# Exploring a nanobody interface on a Hymenobacter DUF5615 protein

The surface this nanobody covers joins a helical patch, a strand near the C-terminus and a little loop. It belongs to a DUF5615 domain-containing protein from Hymenobacter. All structures and binding outcomes here are computed predictions, not measurements.

Target sequence: MMKALCDVHLSMRLVKFLAANGVEALHANSLPHKSESTDAELSAYADQHNCVVFTKDEDFRTSYLLRRVPRKLIHIRVTNGLRDNDLVALIGRHLAELKQLDSCESFYLEINAEQLTVIMAS

Starting nanobody: QVQLQESGGGLVQAGGSLRLSCAGSGRLSNFYSLAWFRQAPGKEREFVSSIKTSFPFLVYRDSVKGRFTIARDNAANAVYLQMNSLKPEDTAVYYCAARYEGSKYYYWGQGTQVTVSS

A model of the two together, with the target as the first chain:
């Protein structure tokens, strides 16, 4: 079963959607430091529990590209106009493929309104 | 019955570029996913890149990220693999592949040889 850890900047609407669709989803607020959890704390928790991190934060992308931490990262790179409902719809449209990616030891997925791009570890 | 045919392979020096093309006898947009695989001598066939036909959902093997670009041209009924900054380890037979939604089976082309010399 896919496990997800959503960063503080993502809404509970996404967390609830994932949970309703067979994903064990947590929000960063369920961690010991809640909304004050550092990127390092989120990444360490995710890698320890084999979670996919969902984030809008560019620092996670940098950490993945340099160190493969967290091992499984979904980076939402939307600049303008993508509301929570649109993000949830986009995730839902591709959820089966995201669940397949979870079988990899490591991956980076970048999501924007125009396309999804995945880099898979061999 | 759909047939896939690759072209654009050849011999190129390291650092060079090639563009592979895959044409179909039937409409490629009827498939769920189009992909490129490669097989070096004595090795198993490995995934390189794929793209969905209904939405730009692109997947790359990490060893080709930033060097290879997959693209579709629906009007030309083709899928391409632009390969830049080629390395000797990219030497392989490259295969075009396609699958329908919900299927684990690929339809395969015959392959095109790519040879990268140092």
């Amino acid at each position: 079963m896919m496990k997800a850890l959503c960063d503080v900047h993502l809404s509970m609407r996404l967390v609830k959607f994932l949970a309703a669709n067979g994903v064990e989803a947590l929000h960063a607020n369920s961690l010991p430091h809640k909304s004050e959890s550092t990127d390092a704390e989120l990444s360490a928790y995710a890698d320890q529990h084999n979670c996919v991190v969902f984030t809008k934060d560019e620092d996670f992308r940098t950490s993945y590209l340099l160190r493969r931490v967290p091992r499984k990262l979904i980076h939402i790179r939307v600049t303008n106009g993508l509301r929570d409902n649109d993000l949830v719809a986009l995730i839902g449209r591709h959820l089966a493929e995201l669940k397949q990616l979870d079988s990899c030891e490591s991956f980076y997925l970048e999501i924007n309104a125009e396309q999804l791009t995945v880099i898979m570890a061999s | 019955q759909v047939q896939l045919q690759e072209s654009g392979g050849g011999l190129v020096q390291a650092g060079g570029s090639l563009r592979l093309s895959c044409a179909g006898s039937g409409r490629l947009s009827n498939f769920y996913s189009l992909a490129w695989f490669r097989q070096a001598p004595g090795k198993e066939r490995e995934f390189v890149s794929s793209i969905k036909t209904s939405f730009p959902f692109l997947v790359y093997r990490d060893s080709v990220k930033g060097r290879f670009t997959i693209a579709r041209d629906n009007a030309a009924n083709a899928v391409y693999l632009q390969m830049n900054s080629l390395k000797p380890e990219d030497t392989a037979v490259y295969y075009c592949a396609a699958r329908y939604e919900g299927s684990k089976y690929y339809y395969w082309g015959q392959g095109t040889q790519v040879t990268v010399s140092s």

Numbering is sequential along each chain, with no antibody scheme. The target's helical patch presents L90, R93, H94 and E97, and its strand runs from Q115 to A121. The nanobody's CDR2 spans both, pairing with the strand through backbone hydrogen bonds that continue into framework residues Y60 and D62. Every replacement is made in the nanobody, on the current lead, the best design so far.

## 1. P56M

In CDR2, P56 rests against target Q115 and forms a backbone hydrogen bond with L116. What happens with flexible methionine there?

Prediction: The variant underperforms in silico. M56 keeps both contacts, but neighboring F55 and L58 lose touch with Q115. Proline's rigid ring may help position the surrounding loop.

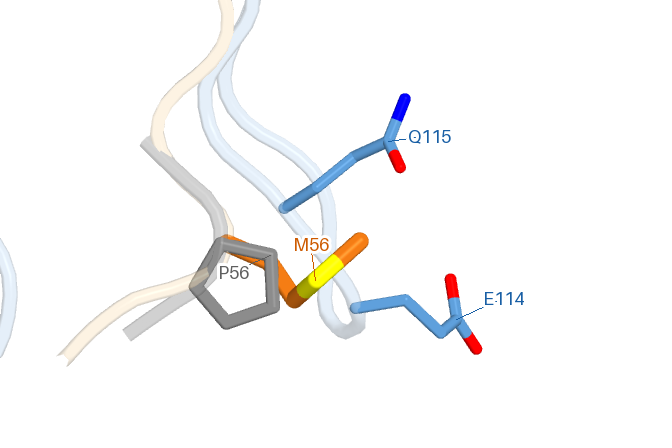
P56M near target E114 and Q115, with the old side chain gray, the new one orange and target residues blue. Throughout, dashed lines are the polar contacts of just the one model drawn; a bond that most other predictions lack is treated as absent in the text.

## 2. Y32F+R99Y

Y32 in CDR1 hydrogen-bonds to target E97, while R99 in CDR3 makes no lasting contact. How does replacing both play out?

Prediction: Predicted binding is reduced. Neither new residue holds on to the target. Losing the hydroxyl that bonds to E97 could matter, but the two effects cannot be separated.

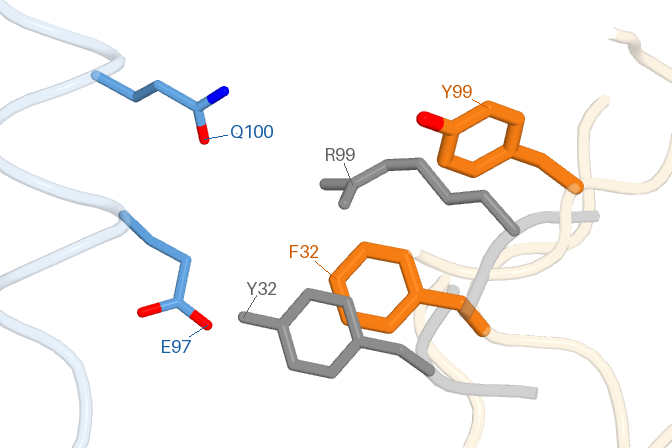
Y32F+R99Y with target E97 and Q100.

## 3. K52R+Y100E

K52 in CDR2 hydrogen-bonds to target H94 and lies against E97, forming a salt bridge. Y100 in CDR3 has no persistent contact. What do arginine and glutamate bring?

Prediction: The pair is computed to be unfavorable. R52 retains the hydrogen bond and salt bridge but not the close packing with E97, perhaps because its broader tip fits differently. E100 stays unengaged.

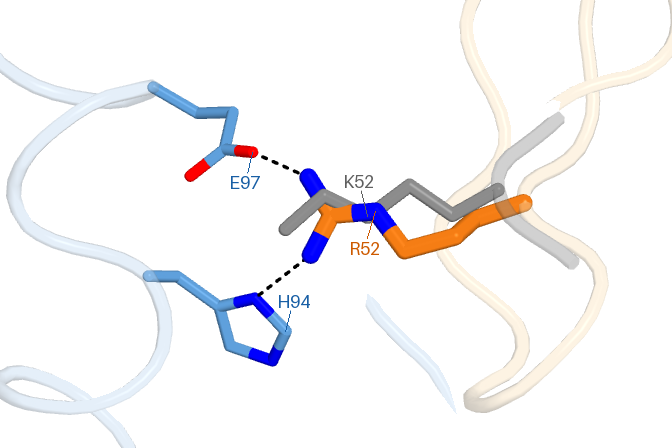
K52R beside target H94 and E97.

## 4. Y100E

What if the unengaged Y100 becomes glutamate on its own?

Prediction: Predicted binding is essentially unchanged, and the lead stays. E100 again finds no partner, which points to K52R as the likely cost in variant 3.

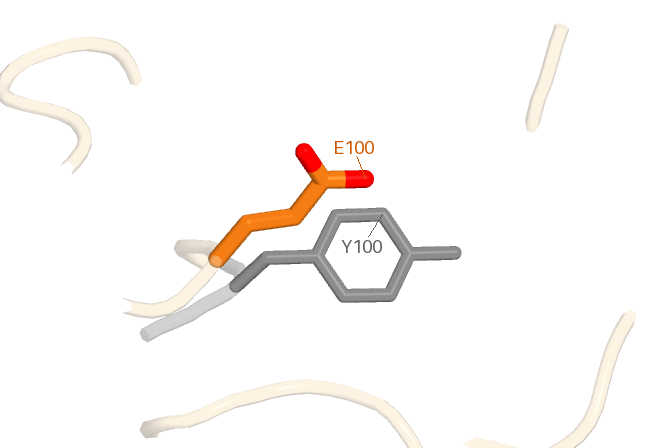
Y100E, with no target residue near enough to draw.

## 5. F55K

F55 in CDR2 nestles between helix and strand, touching target L90, R93, H94, Q115 and L116. How does lysine fare there?

Prediction: It underperforms badly in silico, with no reliable bound arrangement. Lysine probably gives up the ring's broad packing while bringing a positive charge near R93.

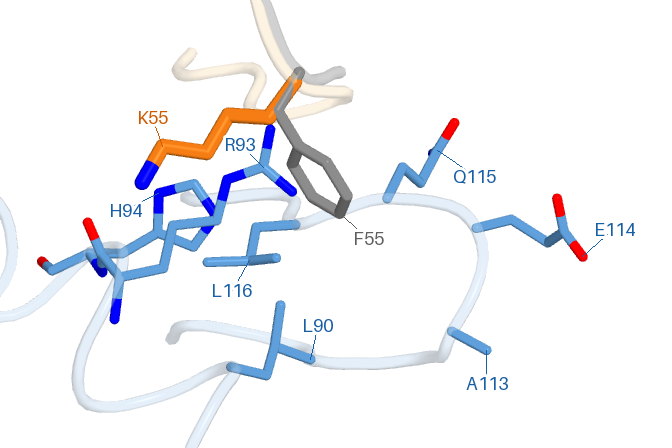
F55K laid onto the earlier design's pose, near target L90, R93, H94 and L116.

## 6. L58N

L58 in CDR2 touches target Q115, and its backbone pairs with L116 and V118. What follows from small, polar asparagine?

Prediction: Predicted binding is sharply reduced, and the nanobody's placement becomes uncertain. Asparagine offers less nonpolar surface and favors strands less, which may undermine the pairing.

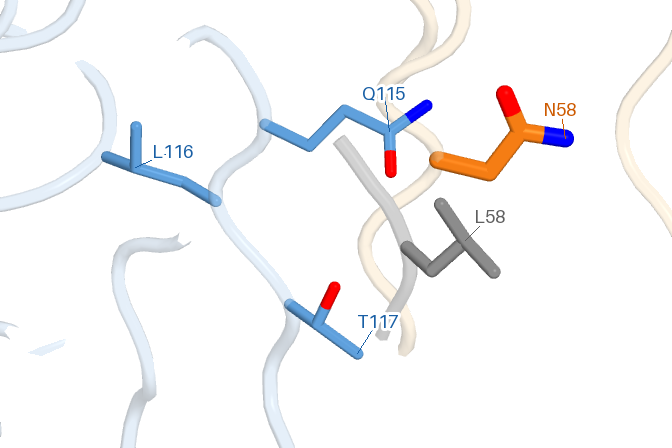
L58N alongside target Q115, L116 and T117.

## 7. F55Q

What does uncharged glutamine do in place of F55, between the target's helix and strand?

Prediction: It is computed to be strongly unfavorable, without a dependable binding geometry. Charge alone therefore seems unlikely to explain variant 5, since both replacements remove the aromatic ring.

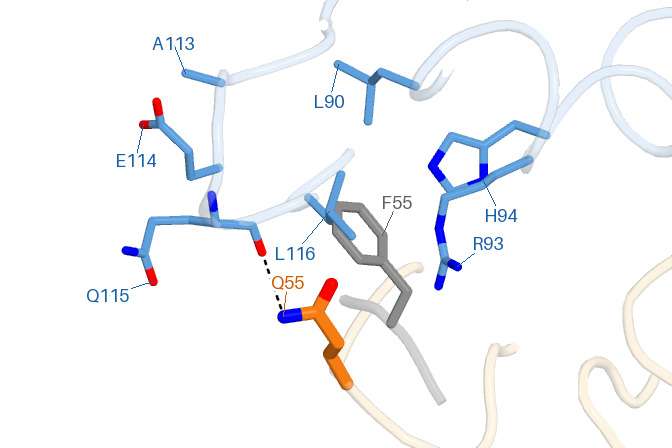
F55Q among target L90, R93, H94, Q115 and L116.

## 8. K52L

K52 reaches target H94 and E97. What happens when it becomes nonpolar leucine?

Prediction: The variant falls far behind the lead in silico, and no convincing complex emerges. Leucine can form neither the hydrogen bond nor the salt bridge. Arginine keeps both, which may explain its milder penalty.

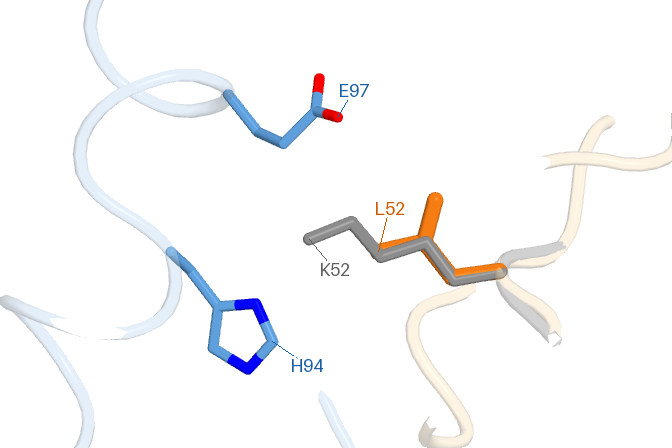
K52L laid onto the earlier design's pose, beside target H94 and E97.

## 9. P56Y

P56 meets the target strand at Q115 and L116. How does tyrosine compare?

Prediction: Predicted binding drops steeply, leaving the docking in doubt. Tyrosine removes proline's backbone constraint, as methionine does, and adds a bulky ring that may be harder to accommodate.

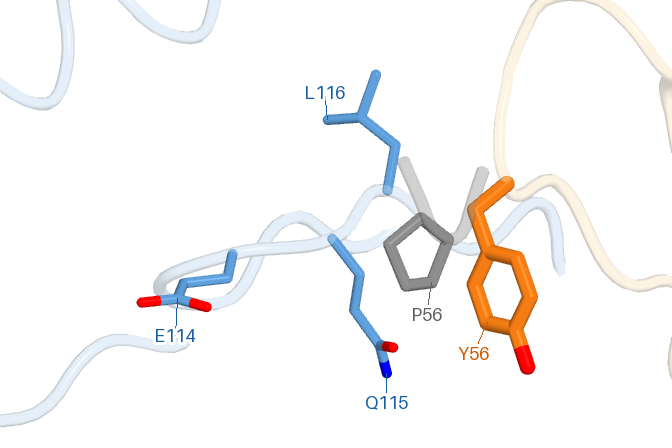
P56Y near target E114, Q115 and L116.

## 10. P56R+L58I

Both P56 and L58 touch target Q115 and pair with its strand. What do arginine and isoleucine do together?

Prediction: They underperform in silico. The backbone bonds survive, and R56 adds a hydrogen bond to Q115, but I58 no longer touches that residue. The new bond apparently cannot offset the lost proline, the altered packing, or both.

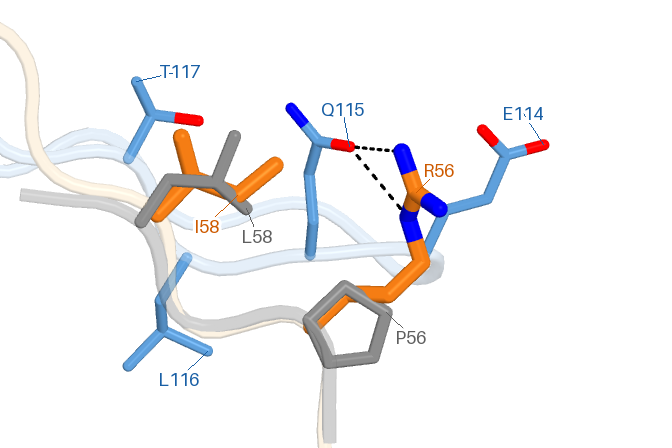
P56R+L58I along target E114, Q115, L116 and T117.

## 11. S54D

S54 in CDR2 forms a backbone hydrogen bond with target R93. What is the effect of aspartate?

Prediction: Predicted binding is improved, and S54D joins the lead. The backbone bond remains and L58 loses contact with Q115, so the contacts do not explain the gain. A negative charge near R93 may help, although no salt bridge appears.

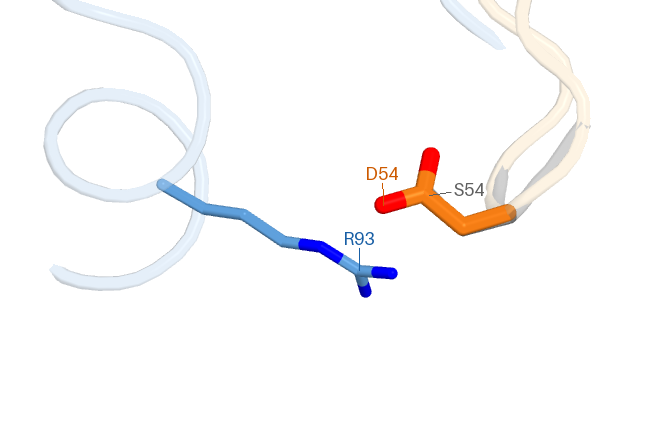
S54D next to target R93.

## 12. Y32F+F55Y

Y32 starts out hydrogen-bonded to target E97, and F55 sits between helix and strand. What if one ring loses a hydroxyl and the other gains one?

Prediction: The variant outperforms the current lead in silico, and both replacements carry forward. F32 leans against E97. Y55 keeps L90, R93, H94 and L116 but releases Q115, while L58 shifts from T117 back to Q115. Retaining a ring at 55 probably preserves the fit, but neither replacement can be credited alone.

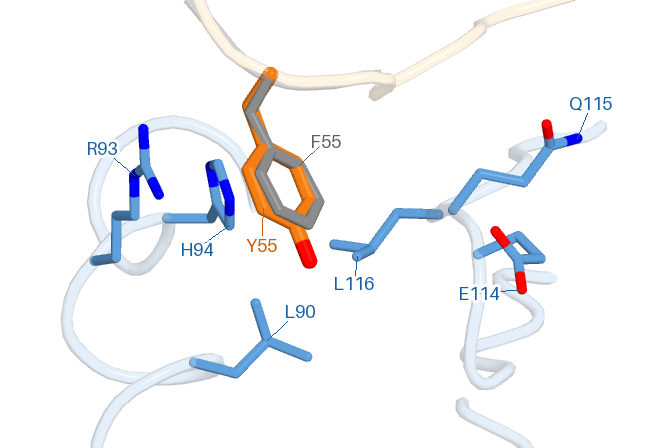
F55Y surrounded by target L90, R93, H94, Q115 and L116.

## 13. Y55V+L58R

Y55 touches target L90, R93, H94 and L116, while L58 meets Q115 and pairs with the strand. How do valine and arginine fare?

Prediction: The combination is computed to be highly unfavorable, and its bound position is unresolved. Valine may be too short to bridge helix and strand, and arginine puts a charge at a previously nonpolar position. Either could be responsible.

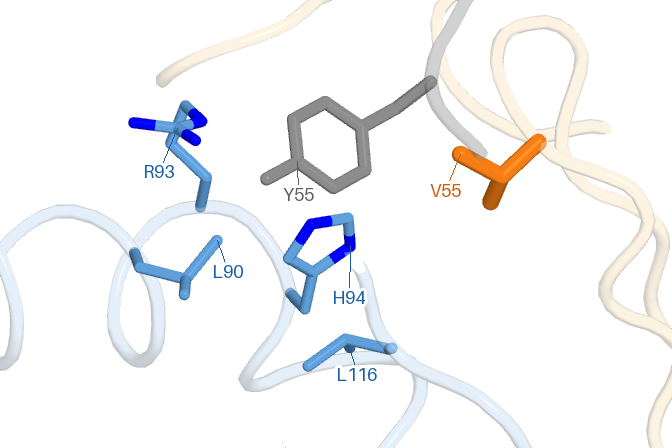
Y55V with target L90, R93, H94 and L116.

## 14. F57L

F57 in CDR2 contacts target H94 and E97 on the helix, and L116 and V118 on the strand. What changes with leucine?

Prediction: Predicted binding is greatly reduced. L57 still touches E97 and L116 but loses H94 and V118. Being hydrophobic seems insufficient here without the ring's reach.

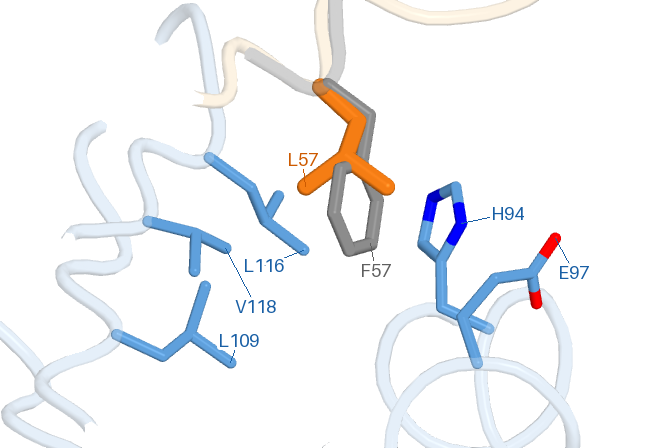
F57L amid target H94, E97, L116 and V118.

## 15. P56Y

P56 still meets target Q115 and L116, but the lead now carries Y32F+S54D+F55Y. How does tyrosine behave in this setting?

Prediction: It again underperforms by a wide margin in silico, with no trustworthy placement. The recurrence suggests that the difficulty lies at position 56 itself.

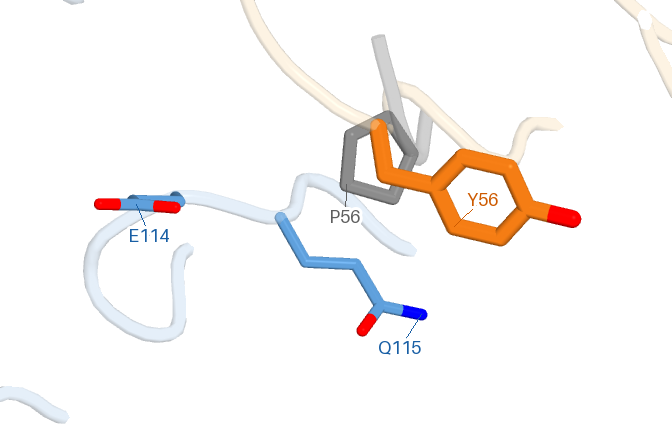
P56Y in the updated lead, near target E114 and Q115.

## 16. L58F

L58 lies against target Q115, its backbone bonded to L116 and V118. What does phenylalanine make of this position?

Prediction: The replacement is computed to be favorable and enters the lead. F58 has the same partners as leucine. Its flat, nonpolar face may cover Q115 better, though the contacts alone do not establish why it gains.

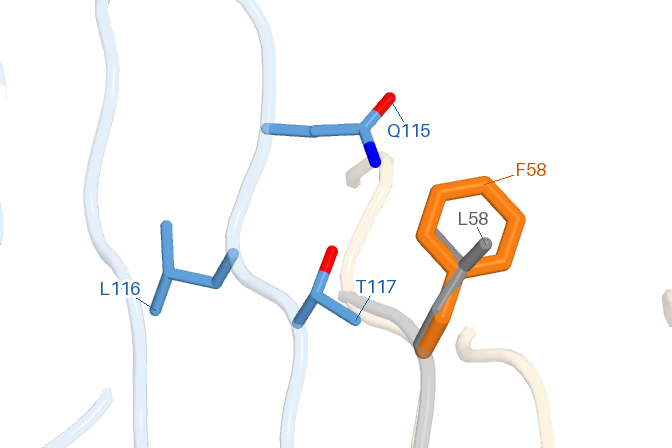
L58F alongside target Q115, L116 and T117.

## 17. P56F

P56 sits by target Q115 and L116, now with F58 nearby. What about phenylalanine here too?

Prediction: Predicted binding is much reduced, and the complex has no well-defined arrangement. Phenylalanine fares like tyrosine, suggesting that ring bulk and the loss of proline matter more than the hydroxyl.

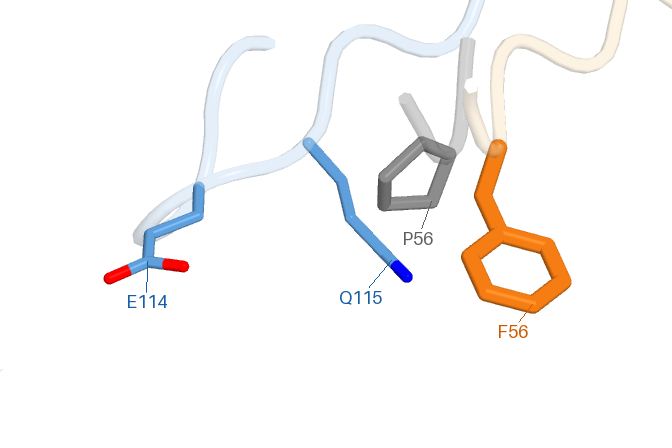
P56F near target E114 and Q115.

## What this target wants from a binder

The best design is variant 16, carrying Y32F+S54D+F55Y+L58F. It far outperforms the starting nanobody in silico, and its interface is predicted with confidence.

Final sequence: QVQLQESGGGLVQAGGSLRLSCAGSGRLSNFFSLAWFRQAPGKEREFVSSIKTDYPFFVYRDSVKGRFTIARDNAANAVYLQMNSLKPEDTAVYYCAARYEGSKYYYWGQGTQVTVSS

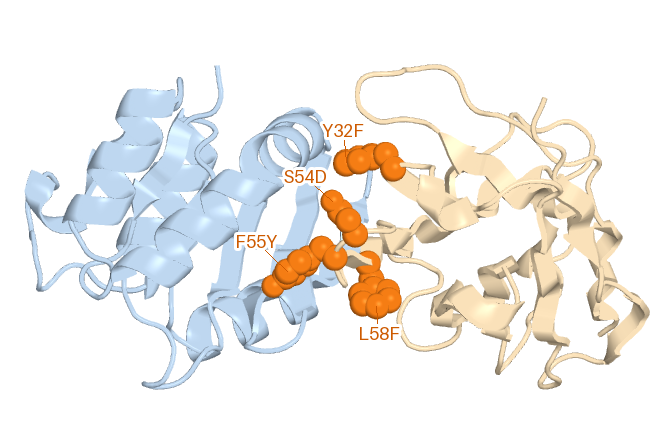
The final complex, with the target pale blue, the nanobody pale orange and side chains that differ from the start as orange spheres.

The predictions favor an interface centered on CDR2, with aromatic rings at 55 and 57 bridging the target's helix and strand. They favor lysine at 52 for target H94 and E97, aspartate at 54 near R93, proline at 56, and phenylalanine at 58 against Q115. F32 beside target E97 is supported only in combination with Y55.

Backbone pairing from nanobody positions 56, 58, 60 and 62 follows target L116, V118 and M120. In the framework, F47 touches target M120, K65 touches I119, and D62 forms a salt bridge with R68. These framework residues are never varied, so their preferences remain open.

The predictions argue against losing the rings at 55 or 57, removing the charge at 52, putting asparagine at 58, or replacing P56, especially with an aromatic residue. CDR3 makes no lasting contact, and its one isolated replacement leaves predicted binding about the same.